The target was a bacterial protein containing a HicB-like antitoxin domain, of the kind found in toxin-antitoxin systems. Its site combined strands and nearby loops with a helical face that carried both acidic and hydrophobic side chains.

Target sequence: MTRTLTAAVHQEEDWYVARCLELDVASQGQSLEEALTNLREAVELYLEQTSQPEIEATPFVTSFQVASAA

Starting antibody Fv: VH: QVQLVQSGAEVKKPGSSVKVSCKASGYTFTNYLIHWVRQAPGQGLEWIGVIVPRRGEAAYNQKFKGRATITADKSTSTAYMELSSLRSEDTAVYYCARTVYYYTPESSYFDVWGQGTLVTVSS VL: QIQLTQSPSSLSASVGDRVTITCSASSSVSSLYWYQQKPGKAPKAWIYKAGTLESGVPSRFSGSGSGTDYTLTISSLQPEDFATYYCQQQEILSSTFGGGTKVEIK

Predicted complex (target, then binder):
Amino acid sequence: MTRTLTAAVHQEEDWYVARCLELDVASQGQSLEEALTNLREAVELYLEQTSQPEIEATPFVTSFQVASAA
Amino acid sequence: QVQLVQSGAEVKKPGSSVKVSCKASGYTFTNYLIHWVRQAPGQGLEWIGVIVPRRGEAAYNQKFKGRATITADKSTSTAYMELSSLRSEDTAVYYCARTVYYYTPESSYFDVWGQGTLVTVSS
Amino acid sequence: QIQLTQSPSSLSASVGDRVTITCSASSSVSSLYWYQQKPGKAPKAWIYKAGTLESGVPSRFSGSGSGTDYTLTISSLQPEDFATYYCQQQEILSSTFGGGTKVEIK
């Protein structure tokens, strides 16, 4: 049985940081793909070690435009 | 039992290097990060950096970039911290400590510490 | 970089006193941790997630706070509580300690 979770990834210096949106779990890697792979492993380990994890509802994620002042 | 056991005390001259080891036992080495923290006599705790043993990649406090090198050997479950260009203000007890591999508010603290390694830098 | 400022840097108190130690972060943190250290020993995890006591920590200890301001309180100081207490915050690949608060017997 598999579950789909949502990740947000950003770059900090030479590292990519991947954060799960439904759980308070993050991981890292030196590429986007590596950070996501590491996040999956981290979430799986966390769920194995946590007896009653609180998993939030899957968010809707979108973009919107704003007027930008300098 | 979960343990981090560090190498013994060292006396070094200014300008030299020191390499401290931290051998882990009693847990799956690659499920945790190893951090290095030092404490000068009568002073507080200062974070040096961290190794990700699963990937062999390290991150450093900017104060120590260029002088500190943190590595890990998965086959021996041992982490290392090397500090070069030693100065008298580097005299401190050096600790290793672990956190879980991932970040979460519940688990991302130093739950197990090594016993400490005194490094004395004197002429 | 987040900086942690502990207050006071030291205090003297008597057995039975109520003691409060503060830790202020330069910007909001998601969680804060406390360590107890006795002379010549490695620090021990003491309070995590701002207010949850580590196993074996006496119930006279409590922690509270969120965002930037955190406290550690000892409701009735005991002889074994004389130590230095450090706050700490953890980011993905970095960590910061407060300067420490030494608790001494008066």

Every structure and binding outcome here came from computation, not from experiment. Residues are numbered sequentially along each chain, rather than by an antibody scheme. Each design was made from the best one so far, called the parent.

At the start, heavy-chain R54 and R55 in CDR-H2 formed salt bridges with target E41 and E34, respectively. In CDR-H3, heavy-chain Y101 and Y102 lay against the helix, while Y103 made a backbone-to-backbone hydrogen bond with target A26. Light-chain I92 and L93 in CDR-L3 covered the strands.

## Design 1: heavy-chain N31V and Y102I

Heavy-chain N31V with Y102I was computed to be unfavorable. In the parent, N31 in CDR-H1 touched target L45, while Y102 nestled against target V25, A42, L45 and Y46 and hydrogen-bonded to Q49. The new complex could not be modelled reliably. Isoleucine lacks tyrosine's reach and hydroxyl, a plausible cost, although the two changes were not separated.

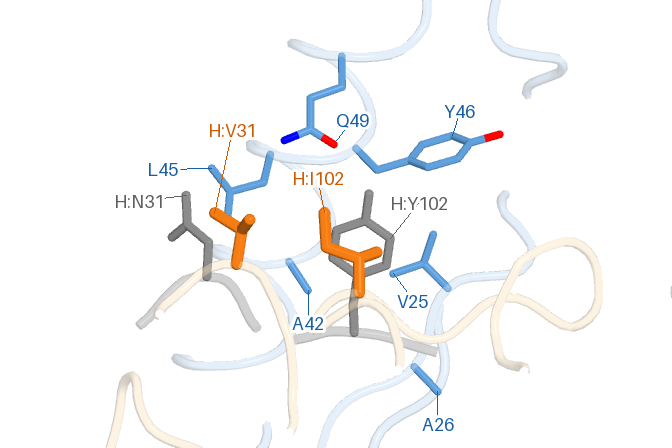
Heavy-chain Y102I and N31V near target A42, L45, Y46 and Q49, with old side chains gray, new ones orange and target residues blue. Throughout, dashed lines are the polar contacts of just the one model drawn; the text counts only contacts that most of the models share.

## Design 2: heavy-chain V100I

Heavy-chain V100I, in CDR-H3, was computed to be roughly neutral, and the parent was kept. Neither side chain engaged the target consistently, which may explain why an extra carbon mattered little. Elsewhere, heavy-chain V52 gained contact with target W15, without evident benefit.

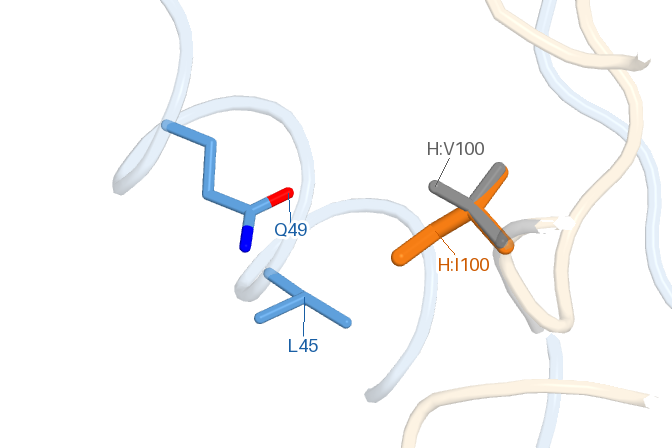
Heavy-chain V100I, with target L45 and Q49.

## Design 3: heavy-chain Y102E and Y103I

Together, heavy-chain Y102E and Y103I were computed to be unfavorable. These tyrosines had spanned the target's helix and the strand at A26, and without them no dependable binding pose emerged. Glutamate would probably suit the hydrophobic patch around target L45 poorly, but either change could have contributed.

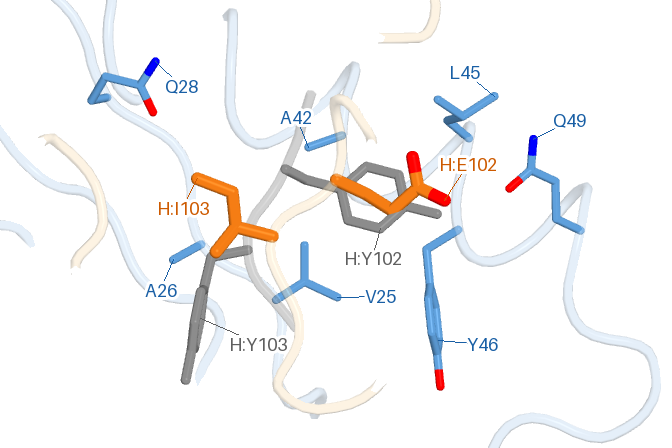
Heavy-chain Y102E and Y103I, with target V25, A26, L45 and Y46.

## Design 4: heavy-chain E57T and P105K

The pairing of heavy-chain E57T and P105K was computed to be favorable and became the parent. E57 in CDR-H2 had touched target W15 and Q30 while sitting near the like charge of E34. Threonine kept the Q30 contact and presumably relieved that repulsion.

In CDR-H3, K105 retained proline's contact with target D24 and added a hydrogen bond involving the backbone, while heavy-chain T104 also reached D24. The gain could have come from either change or both.

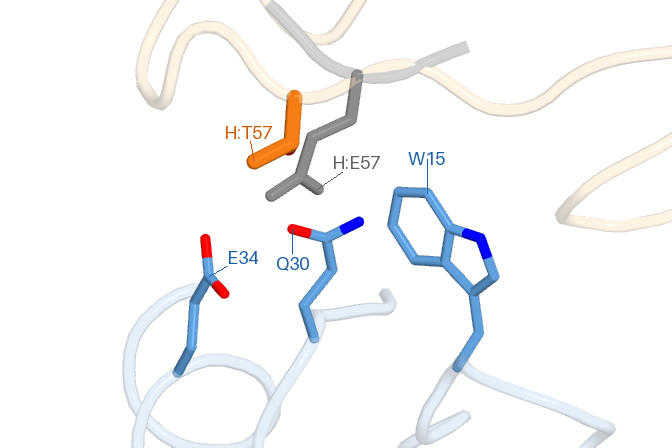
Heavy-chain E57T, with target W15, Q30 and E34.

## Design 5: heavy-chain T57S and light-chain L93D

Heavy-chain T57S plus light-chain L93D was computed to be strongly unfavorable. T57 had rested against target Q30, and L93 against target W15 and Q28, but the variant could not be placed with confidence. Replacing leucine with a charge beside tryptophan seemed the likelier problem, though threonine's lost methyl group may also have mattered.

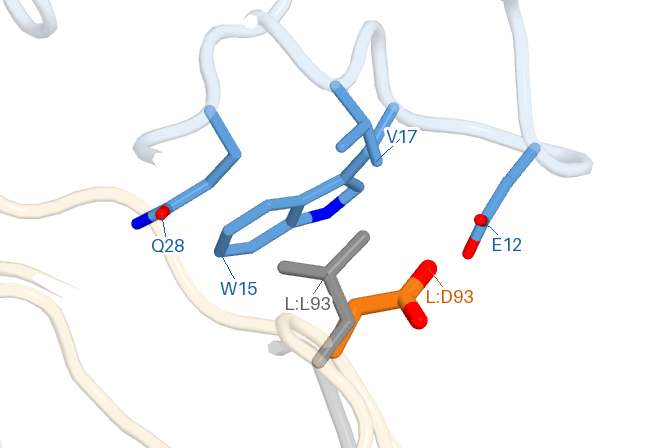
Light-chain L93D, with target E12, W15, V17 and Q28.

## Design 6: heavy-chain P53T

On its own, heavy-chain P53T was computed to be favorable, and it was carried forward. Neither residue made lasting contact with the target, so the contacts did not explain the gain. Removing proline's backbone constraint may have let CDR-H2 settle differently.

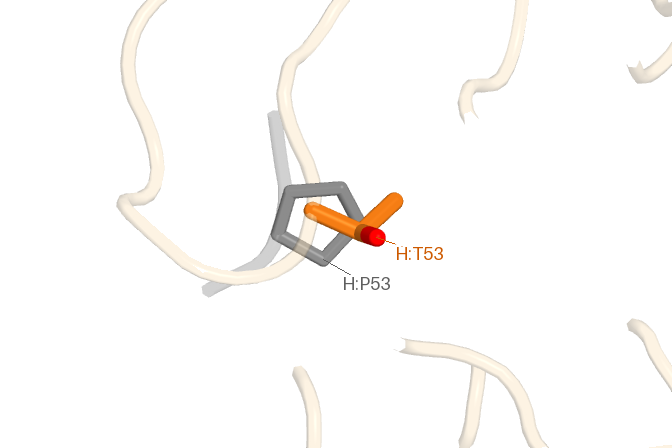
Heavy-chain P53T, with no target residue close enough to be drawn.

## Design 7: heavy-chain Y101A and light-chain L93I

Combining heavy-chain Y101A with light-chain L93I was computed to be highly unfavorable. Y101 had lain against target E41 and A42, whereas alanine only grazed A42 and L45. Light-chain I93 kept target W15 but lost Q28, and heavy-chain K105 lost its packing against target D24.

Heavy-chain T57 gained a hydrogen bond to target E34, and heavy-chain K65 a salt bridge to target D14. These polar links apparently could not make up for the poorer fit.

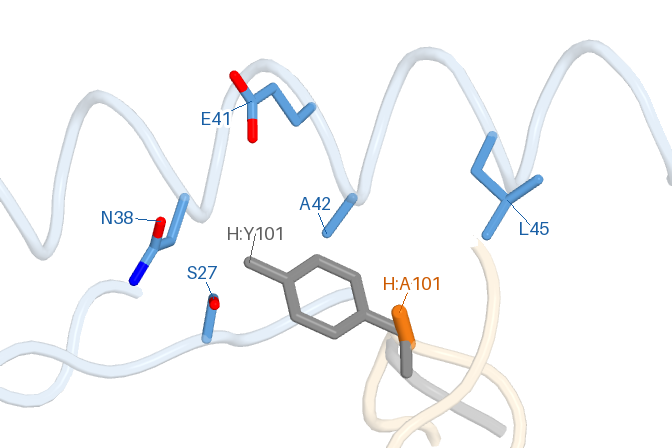
Heavy-chain Y101A, with target N38, E41, A42 and L45.

## Design 8: heavy-chain R55N and T57Y

Heavy-chain R55N and T57Y were computed to be markedly unfavorable as a pair. In this parent, R55 hydrogen-bonded to target N38 and formed its salt bridge with E41. The shorter, neutral asparagine merely brushed target E34.

Y57 kept target Q30, reached W15 and hydrogen-bonded to D14, while heavy-chain Y101 traded contact with target E41 for a hydrogen bond to S27. Losing arginine probably outweighed these additions.

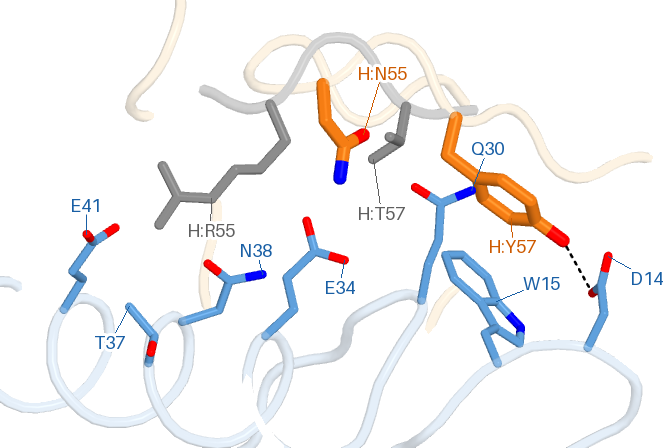
Heavy-chain T57Y and R55N, with target D14, W15, Q30, E34, N38 and E41.

## Design 9: heavy-chain R55L and light-chain L93G

With heavy-chain R55L and light-chain L93G, the computed outcome was strongly unfavorable. L55 leaned on target E34 but could not reproduce arginine's bonds to N38 and E41. Glycine gave up the contacts with target W15 and Q28. Both regions plausibly suffered, despite a new salt bridge from heavy-chain K65 to target D14.

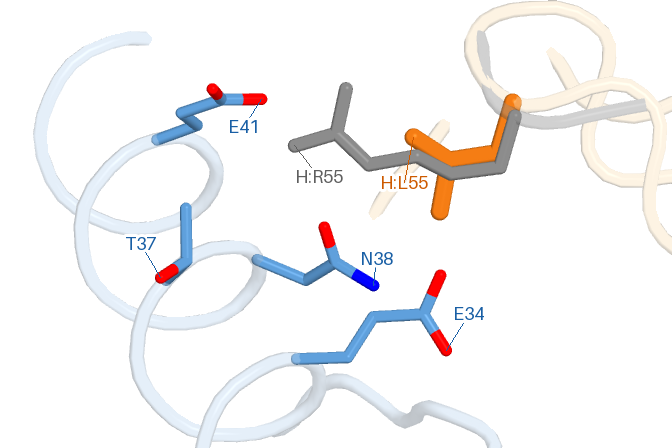
Heavy-chain R55L, with target E34, T37, N38 and E41.

## Design 10: heavy-chain V52D and light-chain I92V

Heavy-chain V52D with light-chain I92V was computed to be favorable, and both entered the parent. In CDR-H2, V52 had hardly reached target Q28, but aspartate hydrogen-bonded to it, a natural pairing with an amide.

Light-chain I92 had contacted target V17, A26 and S27, and the smaller valine met V17 and Q28. Neighboring L93 gained target E12 and V17, while heavy-chain Y101 lost target E41. The new bond, a better-seated CDR-L3, or both may have helped.

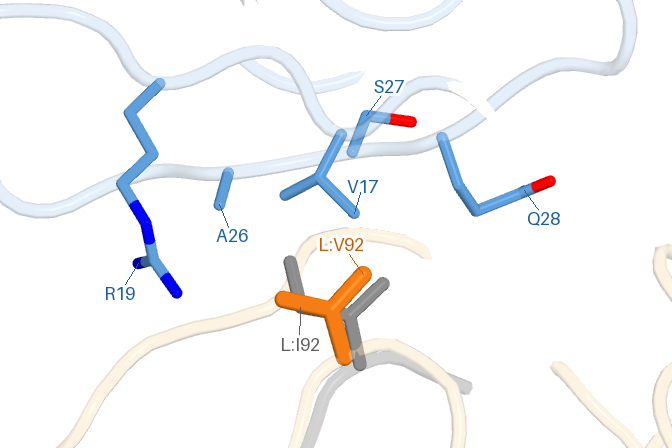
Light-chain I92V, with target V17, A26, S27 and Q28.

## Design 11: heavy-chain R55E

The single change heavy-chain R55E was computed to be very unfavorable. Glutamate still touched target N38, but the hydrogen bond to it and the salt bridge to E41 disappeared, and a negative charge now sat near target E34. With no accompanying change, this was the clearest sign that the acidic stretch of helix suited arginine.

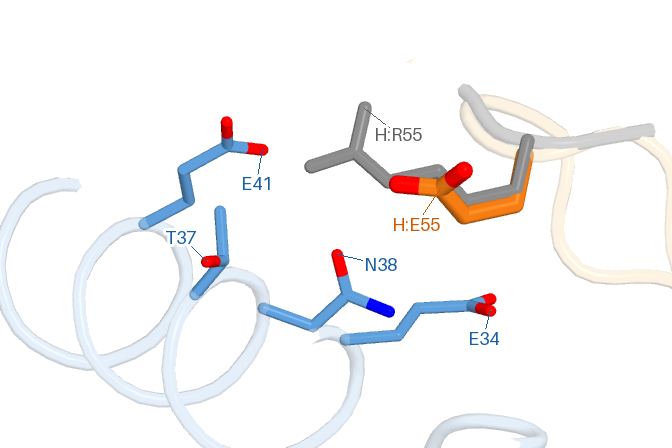
Heavy-chain R55E, with target E34, T37, N38 and E41.

## Design 12: heavy-chain R55P and light-chain G51S

Heavy-chain R55P alongside light-chain G51S was computed to be strongly unfavorable. Proline lost the bonds to target N38 and E41 and only skimmed E34. Light-chain position 51, in CDR-L2, had no persistent contact before or after. Although heavy-chain Y102 and T104 gained contact with target V25, the missing arginine likely dominated.

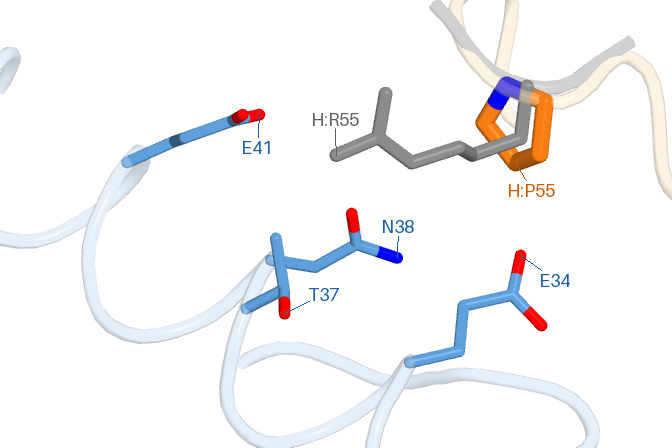
Heavy-chain R55P, with target E34, T37, N38 and E41.

## Design 13: heavy-chain A58T

Heavy-chain A58T, in CDR-H2, was computed to be highly unfavorable. Alanine and threonine both made only marginal contact with target W15, leaving the result unexplained by contacts. The loop may have had little room for a larger side chain.

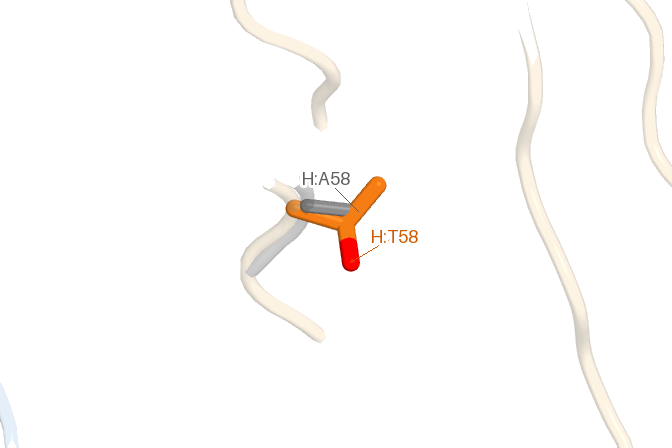
Heavy-chain A58T, with no target residue near enough to be drawn.

## Design 14: heavy-chain T104H

Heavy-chain T104H, in CDR-H3, was computed to be favorable and gave the next parent. Threonine had touched target D24 and Y46. Histidine left D24 but stayed against Y46 and added a hydrogen bond to it. Its polar aromatic ring appeared to suit that tyrosine well enough to offset heavy-chain K105 also losing its hold on target D24.

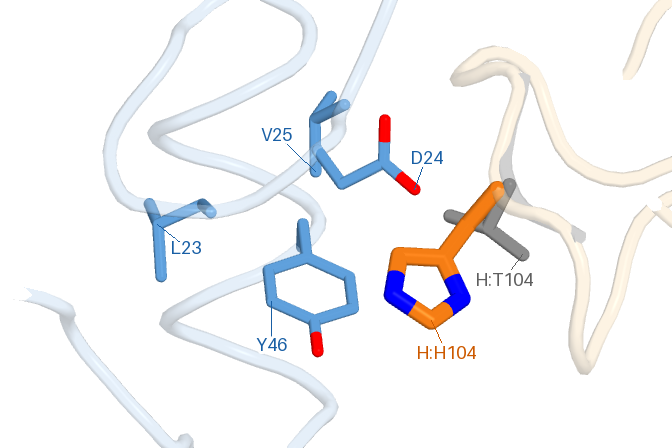
Heavy-chain T104H, with target L23, D24, V25 and Y46.

## Design 15: heavy-chain H104T and light-chain V29I

The reversal heavy-chain H104T, joined by light-chain V29I, was computed to be unfavorable. Heavy-chain T104 and K105 regained target D24, but the hydrogen bond to target Y46 vanished, and light-chain V92 lost target Q28. Light-chain position 29, in CDR-L1, made no stable contact in either form. The result was consistent with a preference for histidine, though V29I may have contributed.

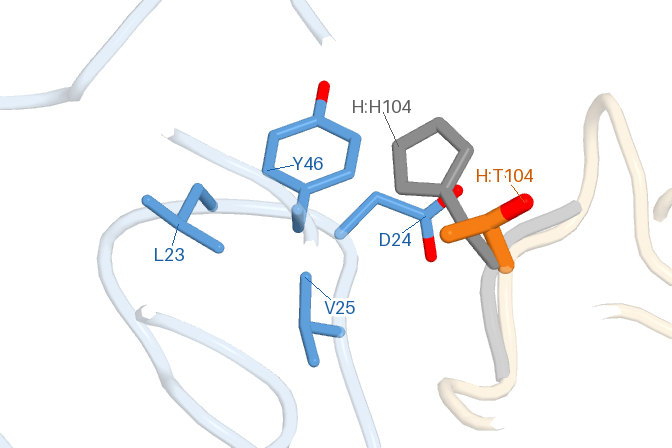
Heavy-chain H104T, with target L23, D24, V25 and Y46.

## Design 16: heavy-chain A58M and light-chain L93M

For heavy-chain A58M with light-chain L93M, the computed effect was unfavorable. M58, like alanine, scarcely met target W15. M93 preserved leucine's contacts with target W15 and Q28 but lost V17. Branched leucine may have fitted this surface better, or the extra bulk at heavy-chain position 58 may have been costly.

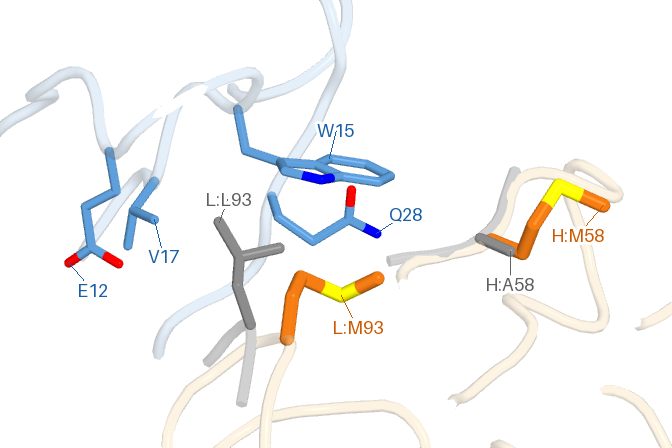
Light-chain L93M and heavy-chain A58M, with target E12, W15, V17 and Q28.

## Design 17: heavy-chain Y103L

Heavy-chain Y103L alone was computed to be strongly unfavorable. Leucine retained both the backbone hydrogen bond and the packing with target A26, while light-chain V92 lost contact with target S27. That small difference hardly explained so large a penalty. The aromatic ring perhaps supported the shape of CDR-H3 or its fit against the light chain.

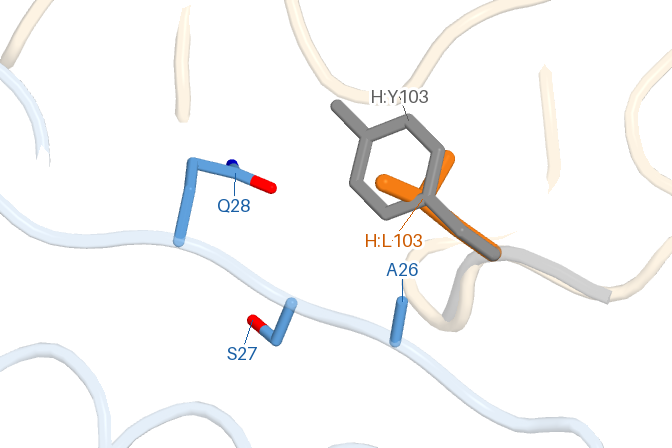
Heavy-chain Y103L, with target A26, S27 and Q28.

## The final design and what the target wants

Design 14 was the best overall and was computed to be far more favorable than the start. It carried heavy-chain V52D, P53T, E57T, T104H and P105K, together with light-chain I92V.

Final sequence: VH: QVQLVQSGAEVKKPGSSVKVSCKASGYTFTNYLIHWVRQAPGQGLEWIGVIDTRRGTAAYNQKFKGRATITADKSTSTAYMELSSLRSEDTAVYYCARTVYYYHKESSYFDVWGQGTLVTVSS VL: QIQLTQSPSSLSASVGDRVTITCSASSSVSSLYWYQQKPGKAPKAWIYKAGTLESGVPSRFSGSGSGTDYTLTISSLQPEDFATYYCQQQEVLSSTFGGGTKVEIK

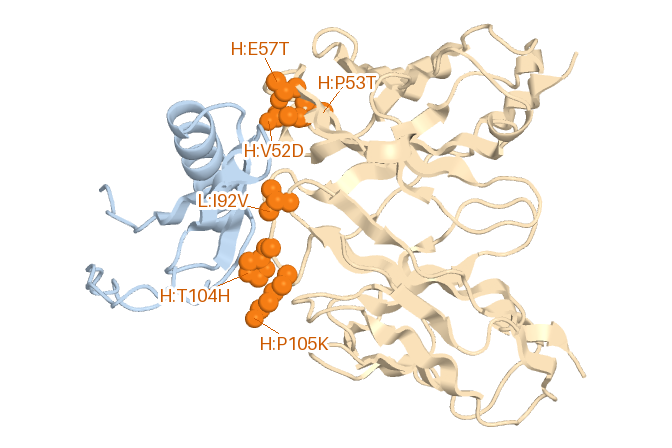
The whole final complex, with the target pale blue, the binder pale orange and side chains that differ from the start as orange spheres.

Along the acidic part of the helix, the predictions favored long, positive side chains. Heavy-chain R55 engaged target N38 and E41, supported by the untested R54, and every design that replaced it fared much worse. Further along, they favored rings: heavy-chain Y101 and Y102 over the patch formed by target A42, L45 and Y46, and heavy-chain H104 hydrogen-bonding to target Y46.

On the strands, the predictions favored heavy-chain Y103 beside target A26, with hydrophobic light-chain V92 and L93 covering the surface around target W15, V17 and Q28. In CDR-H2, they favored threonine over proline at heavy-chain position 53. A hydrogen-bond acceptor at heavy-chain 52 and a neutral threonine at 57 also appeared useful, although these, like heavy-chain K105 and light-chain V92, arrived only in paired changes.

The predictions argued against negative charge near target E34, larger residues at heavy-chain 58, and replacing light-chain L93 or the tyrosines at heavy-chain 101 to 103. New contacts elsewhere did not rescue designs that gave up these central side chains.